Biochemist: The target is the ribosomal subunit interface protein from Bacteroidia.

Its sequence is: MEIRVQSVKFNADQKLLDFIDKKVNKLSRFFDDVIRTEVILSLLPDVDNKNVKIKVMIPGNDLVVEKNASTFEDAVVDCVAVLKDQLVRTKEKRGDVRKKMPVDELIG

The starting nanobody is: DVQLVESGGGLVQPGGSLRLSCAASGFTFSRYAMGWFRQAPGKEREFIGAINPSGRTTYYAVSEKGRFTISRDNSKNTLYLQMNSLRPEDTAVYYCAASKDGSLGPESPEEYAYWGQGTLVTVSS

Modelled complex:
Amino acid sequence: MEIRVQSVKFNADQKLLDFIDKKVNKLSRFFDDVIRTEVILSLLPDVDNKNVKIKVMIPGNDLVVEKNASTFEDAVVDCVAVLKDQLVRTKEKRGDVRKKMPVDELIG
Amino acid sequence: DVQLVESGGGLVQPGGSLRLSCAASGFTFSRYAMGWFRQAPGKEREFIGAINPSGRTTYYAVSEKGRFTISRDNSKNTLYLQMNSLRPEDTAVYYCAASKDGSLGPESPEEYAYWGQGTLVTVSS
């Protein structure tokens, strides 16, 4: 699964980048045909000012989740939890229509 | 005996495209996060982006607006930088670098253990 990370107007440190890579890569366990995942990190002016937006691009659809938290790590965890549920539901709906186990690359 | 060698630099017109390569030897390339930096004459070294050891995750500088794409081929021990829609302000010496620490290279040059000698890119009409 391809992941693209960008921080807006600040430099993400090594520990945060490692955390994002590790947590976001786990989403591939729940959907085989992810085209790309985009992670945008921003600082807001308010309390709980760590904003994370994650866009998961799959064939025929984009899933977008945005969360604020007191740390980027917490916002990432919150985004990944929502996206996991959405990916599982999407896979089940597409699998139910086909009445088969997902077959990689056959329906492309 | 660690060696990083950039190539593919040269003169290109504004709006053009260029692909840089970075050939690695003397270490296990597939275990390293890799980064691209550039330095224009008289300016500070600037982070462009980084890629994790597997090549699946990239991190790009804020100033990058989707014109550049980092990739790697671990079977060839080679890192790539695809540059599109080039502008005169992209004129610089481009460097590749290797970081052993972490899953994805950070923006700070001091976090990179090995450096290439650079390849010059000139964007001019």

Every structure and outcome here is predicted, and none comes from measurement.

The first round changes nanobody threonine 57, numbered sequentially along the chain, to serine. What happens?

Structural biologist: Thr57 lies against the target's Ile3 and Asp21 and hydrogen-bonds to the latter. With serine, predicted affinity is far lower, and no reliable pose emerges. Serine keeps the hydroxyl, so the missing methyl group probably matters.

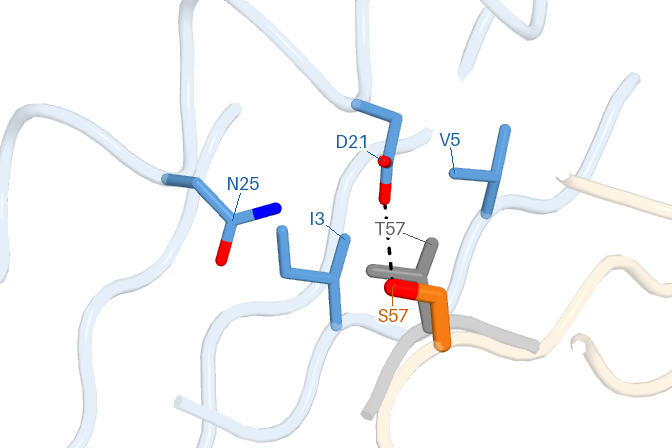
Threonine 57 to serine, with the old side chain gray, the new one orange, and target Ile3, Val5, Asp21 and Asn25 blue. Throughout, dashed lines are the polar contacts of just the one model drawn; only those that persist from model to model count as bonds in the text.

Biochemist: And arginine 56 to glycine?

Structural biologist: Arg56 pairs its backbone with that of target Ile3. The mutant ranks about level with the starting design, which stays. Glycine makes the same bond, which needs no side chain.

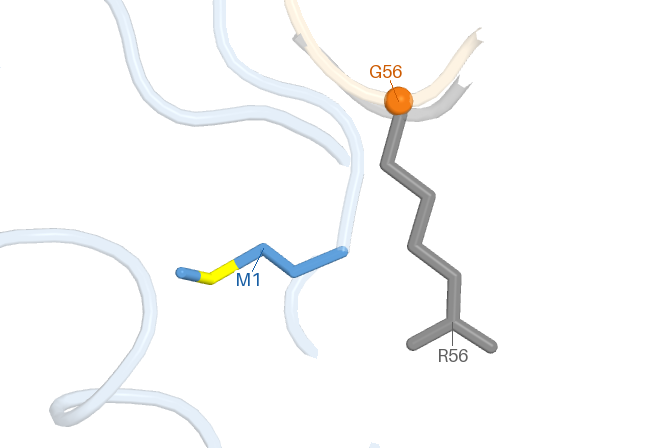
Arginine 56 to glycine, near target Met1.

Biochemist: What about tyrosine 59 to aspartate?

Structural biologist: Tyr59 covers target Val5, Gln6, Ala12 and Leu17, and hydrogen-bonds to Ser7 and the Ala12 backbone. Aspartate is predicted to diminish binding sharply, leaving no dependable pose. A short, charged group likely suits this largely nonpolar patch poorly.

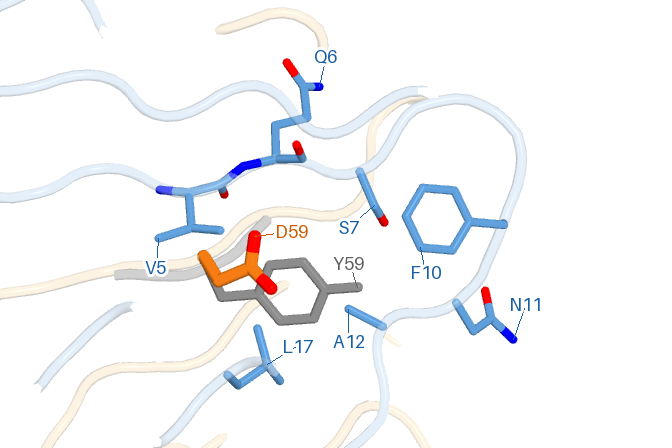
Tyrosine 59 to aspartate, overlaid on the earlier pose, with target Val5, Ser7 and Leu17.

Biochemist: And tyrosine 59 to isoleucine, on that same patch?

Structural biologist: It scores below the starting design. Isoleucine reaches target Val5 and Leu17 but loses tyrosine's other contacts, including its hydrogen bonds. Hydrophobicity alone seems insufficient.

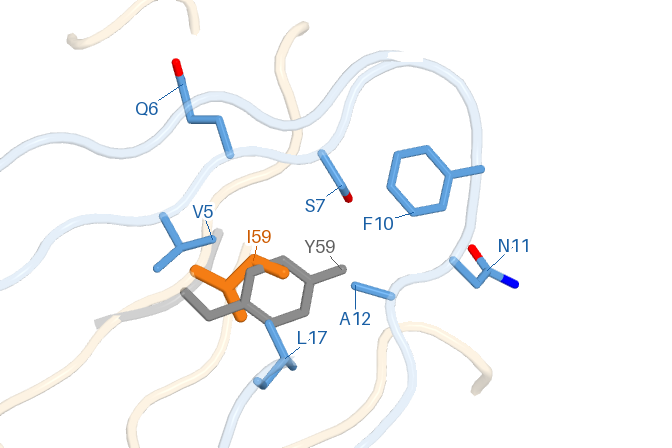
Tyrosine 59 to isoleucine, among target Val5, Ser7, Ala12 and Leu17.

Biochemist: Next come asparagine 52 to leucine, serine 103 to valine and proline 106 to glycine.

Structural biologist: Asn52 hydrogen-bonds to target Asp21, the Ser103 backbone bonds to target Asp18, and Pro106 rests on target Gln14. The combination is predicted to boost binding and becomes the best design so far. Leu52 sits against target Leu17 and Asp21, Val103 grazes target Gln14, and Gly106 makes no lasting contact. Nanobody Arg56 gains a salt bridge to target Asp21 and contact with Asn25. The added nonpolar packing and charge pairing may explain the gain, but no single mutation can take the credit.

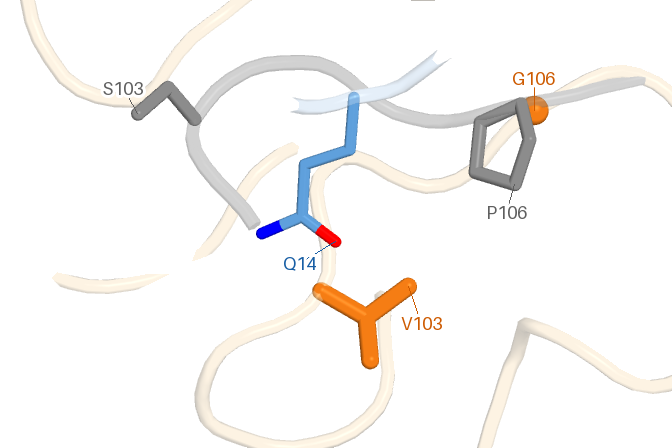
Serine 103 to valine and proline 106 to glycine near target Gln14, with the old binder overlaid on the new pose.

Biochemist: From that design, what does arginine 56 to threonine do?

Structural biologist: Arg56 now meets target Asp21 and Asn25 as well as the Ile3 backbone. Threonine ranks lower. It keeps the backbone bond and hydrogen-bonds to Asp21, apparently a poor substitute for the salt bridge. The starting design has no such bridge to lose, which may be why it tolerates glycine.

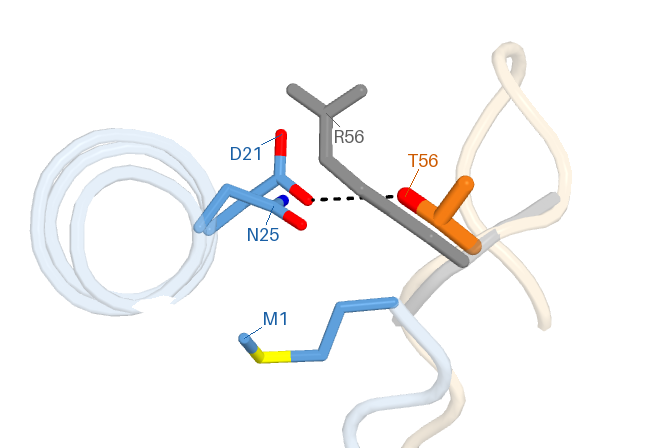
Arginine 56 to threonine, beside target Met1, Asp21 and Asn25.

Biochemist: What of leucine 52 to proline, arginine 56 to serine and glycine 102 to alanine?

Structural biologist: Leu52 touches target Leu17 and Asp21, Arg56 pairs with that aspartate, and the Gly102 backbone bonds to target Gln14. The mutant is predicted to bind far more weakly and cannot be placed with confidence. Proline may distort the CDR2 loop, though the causes cannot be separated.

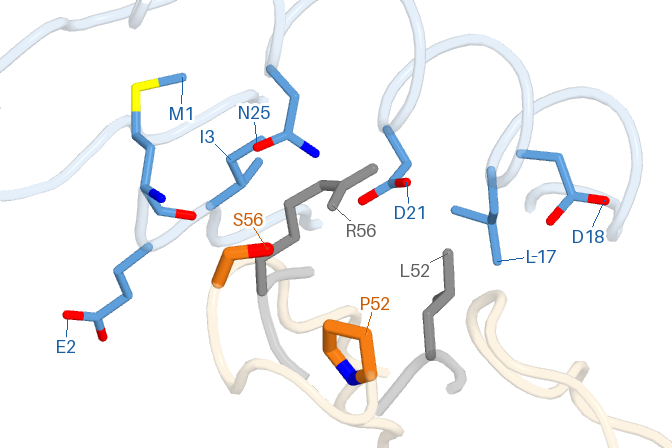
Leucine 52 to proline and arginine 56 to serine, with target Ile3, Leu17 and Asp21.

Biochemist: And arginine 56 to threonine with aspartate 101 to asparagine and leucine 104 to isoleucine?

Structural biologist: Arg56 holds the salt bridge, Asp101 has no stable target partner, and Leu104 lies on target Gln14 and Leu17. This scores far below the best design so far, without a trustworthy pose. Threonine alone costs less, so the two CDR3 mutations, singly or together, probably add to the damage.

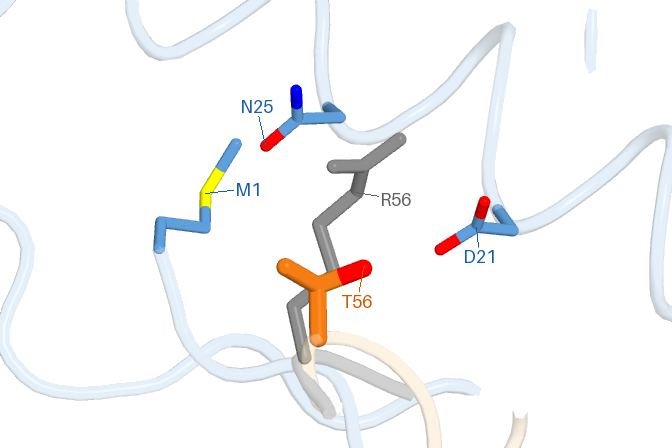
Arginine 56 to threonine, overlaid on the earlier pose, near target Asp21 and Asn25.

Biochemist: What about arginine 56 to serine alone?

Structural biologist: It replaces the side chain that reaches target Asp21 and Asn25, and predicted affinity is lower. Serine hydrogen-bonds to both, suggesting that neutral bonds cannot match arginine's charge and reach.

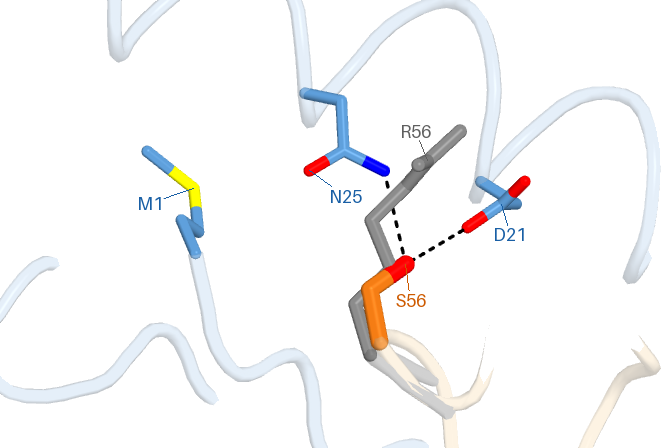
Arginine 56 to serine, beside target Met1, Asp21 and Asn25.

Biochemist: How do threonine 57 to serine, tyrosine 59 to aspartate and glutamate 107 to serine fare together?

Structural biologist: Thr57 contacts target Ile3 and Asp21, Tyr59 covers the patch around target Val5 and Leu17, and Glu107 leans on target Asn11. The mutant ranks far lower, and its pose is uncertain. The first two mutations are each very costly in the starting design, so this says little about position 107.

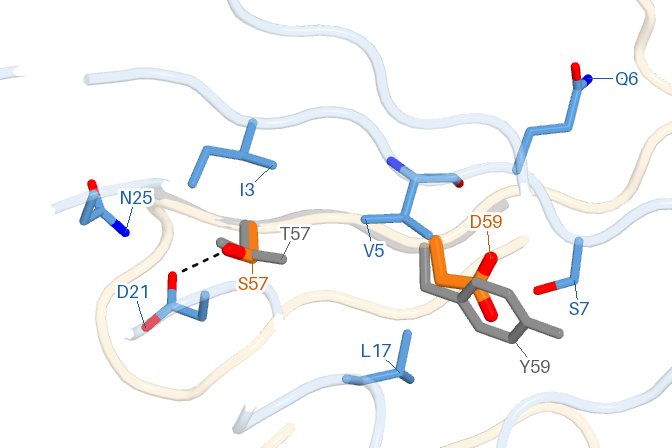
Threonine 57 to serine and tyrosine 59 to aspartate, with target Ile3, Val5, Leu17 and Asp21.

Biochemist: Suppose arginine 56 to serine comes with arginine 31 to lysine and valine 103 to serine?

Structural biologist: Arg56 bridges to target Asp21, Arg31 has no persistent contact, and Val103 only brushes target Gln14. The set is predicted to diminish binding. Lys31 stays unengaged, Ser103 hydrogen-bonds to target Gln14, and Ser56 keeps only the backbone bond. The lost salt bridge is again a plausible cause.

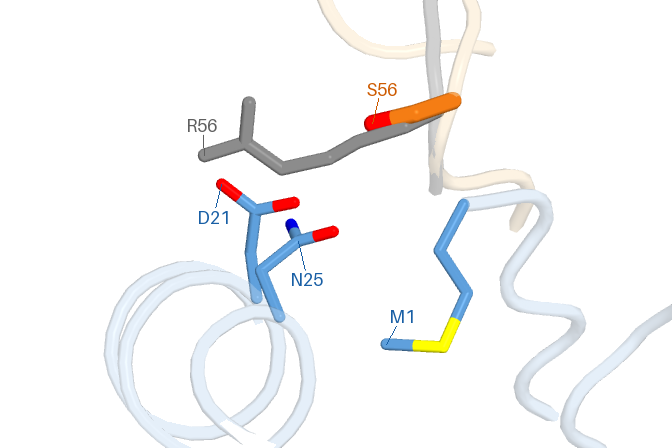
Arginine 56 to serine, near target Met1, Asp21 and Asn25.

Biochemist: And glycine 106 to proline?

Structural biologist: Gly106 has no lasting hold on the target. With the original proline back, the nanobody is predicted to bind more tightly, and this becomes the best design so far. The ring rests against target Asp13 and Leu17, adding nonpolar surface and perhaps stiffening CDR3. The earlier triple mutant therefore seems to gain in spite of its glycine.

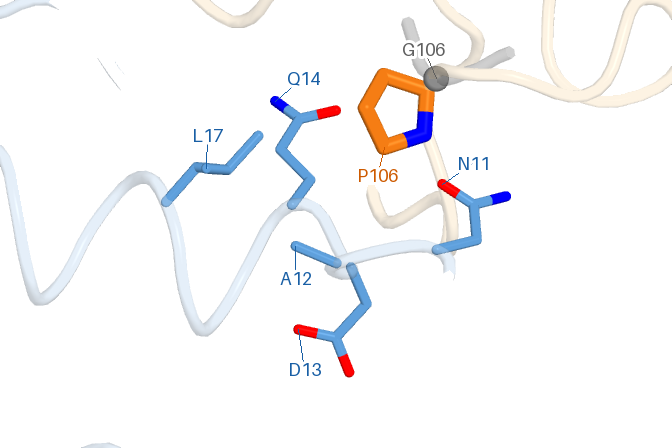
Glycine 106 to proline, beside target Asp13, Gln14 and Leu17.

Biochemist: On that background, what about arginine 56 to tyrosine?

Structural biologist: Arg56 still reaches target Asp21 and Asn25. Tyrosine scores below it. The backbone bond survives, but the ring lies on target Met1 instead, so bulk apparently cannot replace the positive charge.

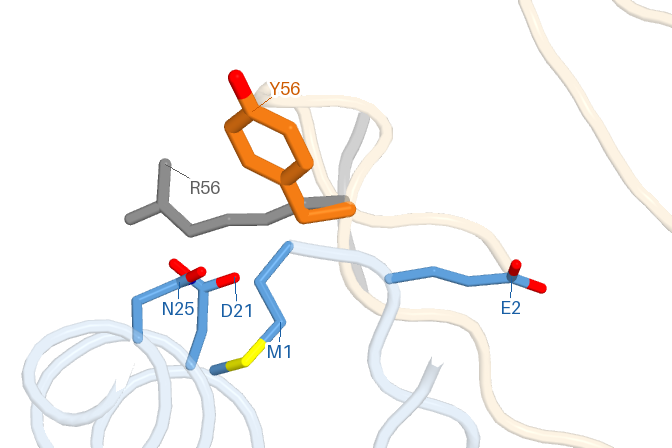
Arginine 56 to tyrosine, with target Met1, Glu2, Asp21 and Asn25.

Biochemist: The next round combines tyrosine 59 to tryptophan, glutamate 107 to histidine and serine 108 to leucine.

Structural biologist: Tyr59 bonds to target Ser7 and Ala12 from its patch, Glu107 touches target Asn11, and Ser108 skims the same residue. Predicted affinity is much lower. Trp59 keeps much of the packing and the Ser7 bond but loses the bond to Ala12; His107 stays on Asn11, and Leu108 finds no regular partner. Nanobody Tyr60, Ala61 and Glu64 also lose backbone hydrogen bonds with target Val5 or Gln6. The larger ring may pry the chains apart, although it is not tested alone.

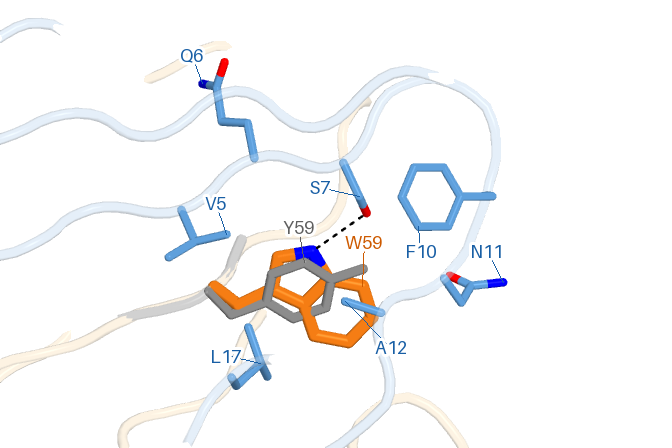
Tyrosine 59 to tryptophan, among target Val5, Gln6, Ser7, Ala12 and Leu17.

Biochemist: And tyrosine 59 to asparagine?

Structural biologist: That replaces the ring spanning the target's Val5 strand and Leu17 helix, and the mutant ranks lower. Asparagine touches only Leu17, and nanobody Pro106 loses contact with target Asp13. The side chain is probably too short to fill the site.

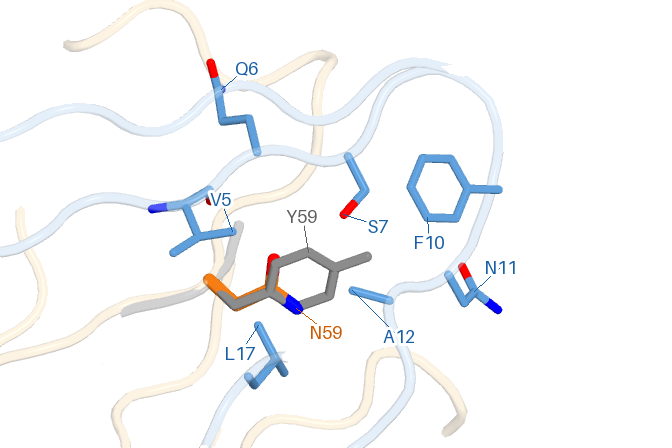
Tyrosine 59 to asparagine, with target Val5, Ser7, Ala12 and Leu17.

Biochemist: What of alanine 33 to valine, tyrosine 59 to arginine and glycine 105 to glutamate?

Structural biologist: Tyr59 fills that same site, Ala33 just reaches target Gln14, and Gly105 passes lightly over target Asn11, Ala12 and Asp13. The trio is predicted to diminish binding greatly, and no convincing pose results. Charged side chains may fit these close quarters badly, but there are no reliable contacts to show which mutation is responsible.

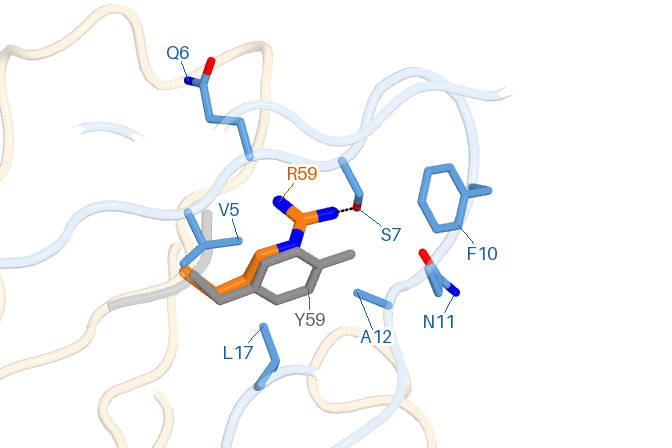
Tyrosine 59 to arginine, near target Val5, Ser7, Ala12 and Leu17.

Biochemist: And leucine 52 to glycine, valine 103 to serine and proline 106 to leucine?

Structural biologist: Leu52 rests on target Leu17 and Asp21, Val103 grazes target Gln14, and Pro106 meets target Asp13 and Leu17. This design is predicted to bind much more weakly. Ser103 still grazes Gln14 and Leu106 covers Asp13, Gln14 and Leu17, but Gly52 loses touch with the target, and nanobody Ser54 loses its hydrogen bond to target Asp21. A gap at position 52 and looser loops could both contribute.

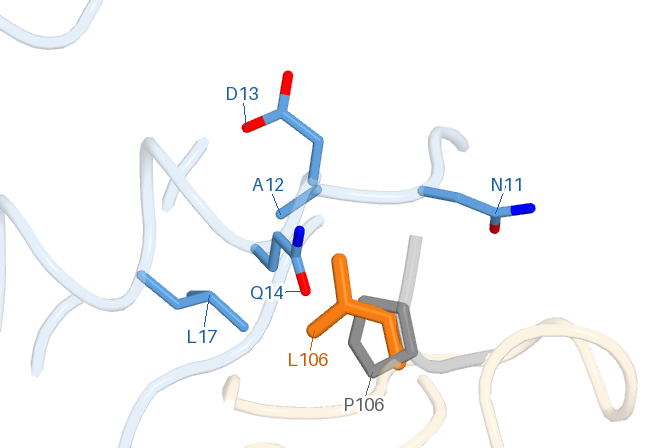
Proline 106 to leucine, beside target Asp13, Gln14 and Leu17.

Biochemist: What does threonine 57 to valine do?

Structural biologist: Thr57 sits against target Ile3 and Asp21, with a hydrogen bond to the aspartate. Predicted affinity is essentially unchanged, so threonine stays. Valine touches both residues without that bond. Taken with the serine result, this suggests that the branched shape matters more than the hydroxyl.

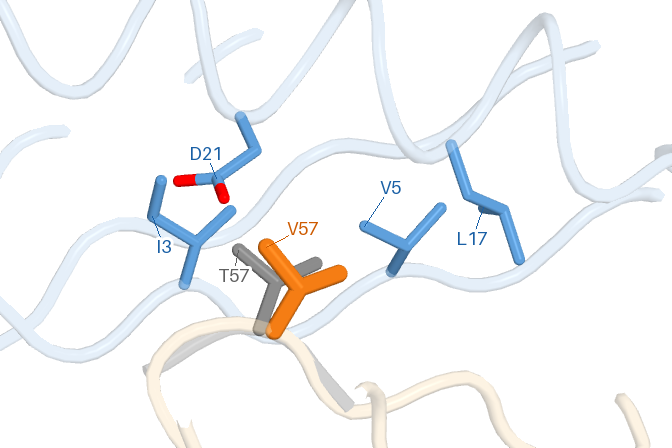
Threonine 57 to valine, with target Ile3, Val5, Leu17 and Asp21.

Biochemist: And threonine 58 to alanine?

Structural biologist: Thr58 pairs its backbone with target Ile3 and Val5. Alanine scores above the best design so far and is kept. The pairing persists, and target Arg4 gains a hydrogen bond from nanobody Tyr60, a salt bridge with Glu64 and a bond to the Phe68 backbone. The smaller side chain may give Arg4 room to settle against the framework.

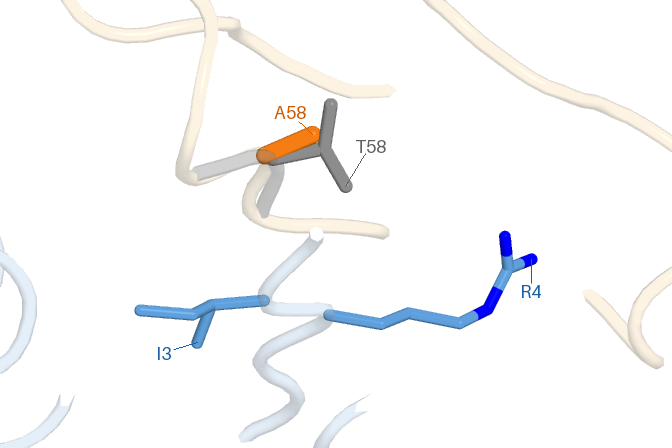
Threonine 58 to alanine, next to target Ile3 and Arg4.

Biochemist: Which design is best overall?

Structural biologist: That one, which carries asparagine 52 to leucine, threonine 58 to alanine and serine 103 to valine. It ranks far higher than the starting nanobody, and its interface is predicted with confidence.

Its sequence is: DVQLVESGGGLVQPGGSLRLSCAASGFTFSRYAMGWFRQAPGKEREFIGAILPSGRTAYYAVSEKGRFTISRDNSKNTLYLQMNSLRPEDTAVYYCAASKDGVLGPESPEEYAYWGQGTLVTVSS

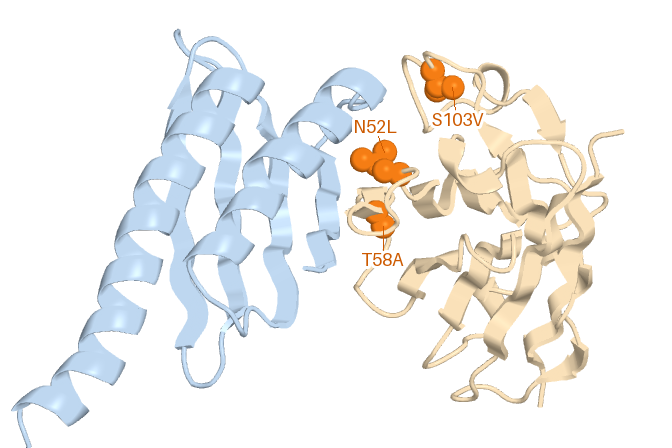
The final complex, with the target pale blue, the nanobody pale orange and the side chains that differ from the start as orange spheres.

Biochemist: So what does this target want from a binder?

Structural biologist: The predictions favor backbone pairing between nanobody positions 56, 58 and 60 and the target strand at Ile3 and Val5. Along that stretch they prefer arginine at 56 to pair with target Asp21, a branched threonine or valine at 57, and a small alanine at 58, with Tyr60 and Glu64 holding target Arg4. Tyrosine at 59, which combines broad packing with hydrogen bonds, outranks every replacement tried.

Against the target helix around Leu17, they favor proline at 106 and leucine at 52, though the leucine's benefit is never separated from that of valine at 103. They disfavor serine at 57, smaller or charged residues at 59, and giving up Arg56 once its salt bridge has formed.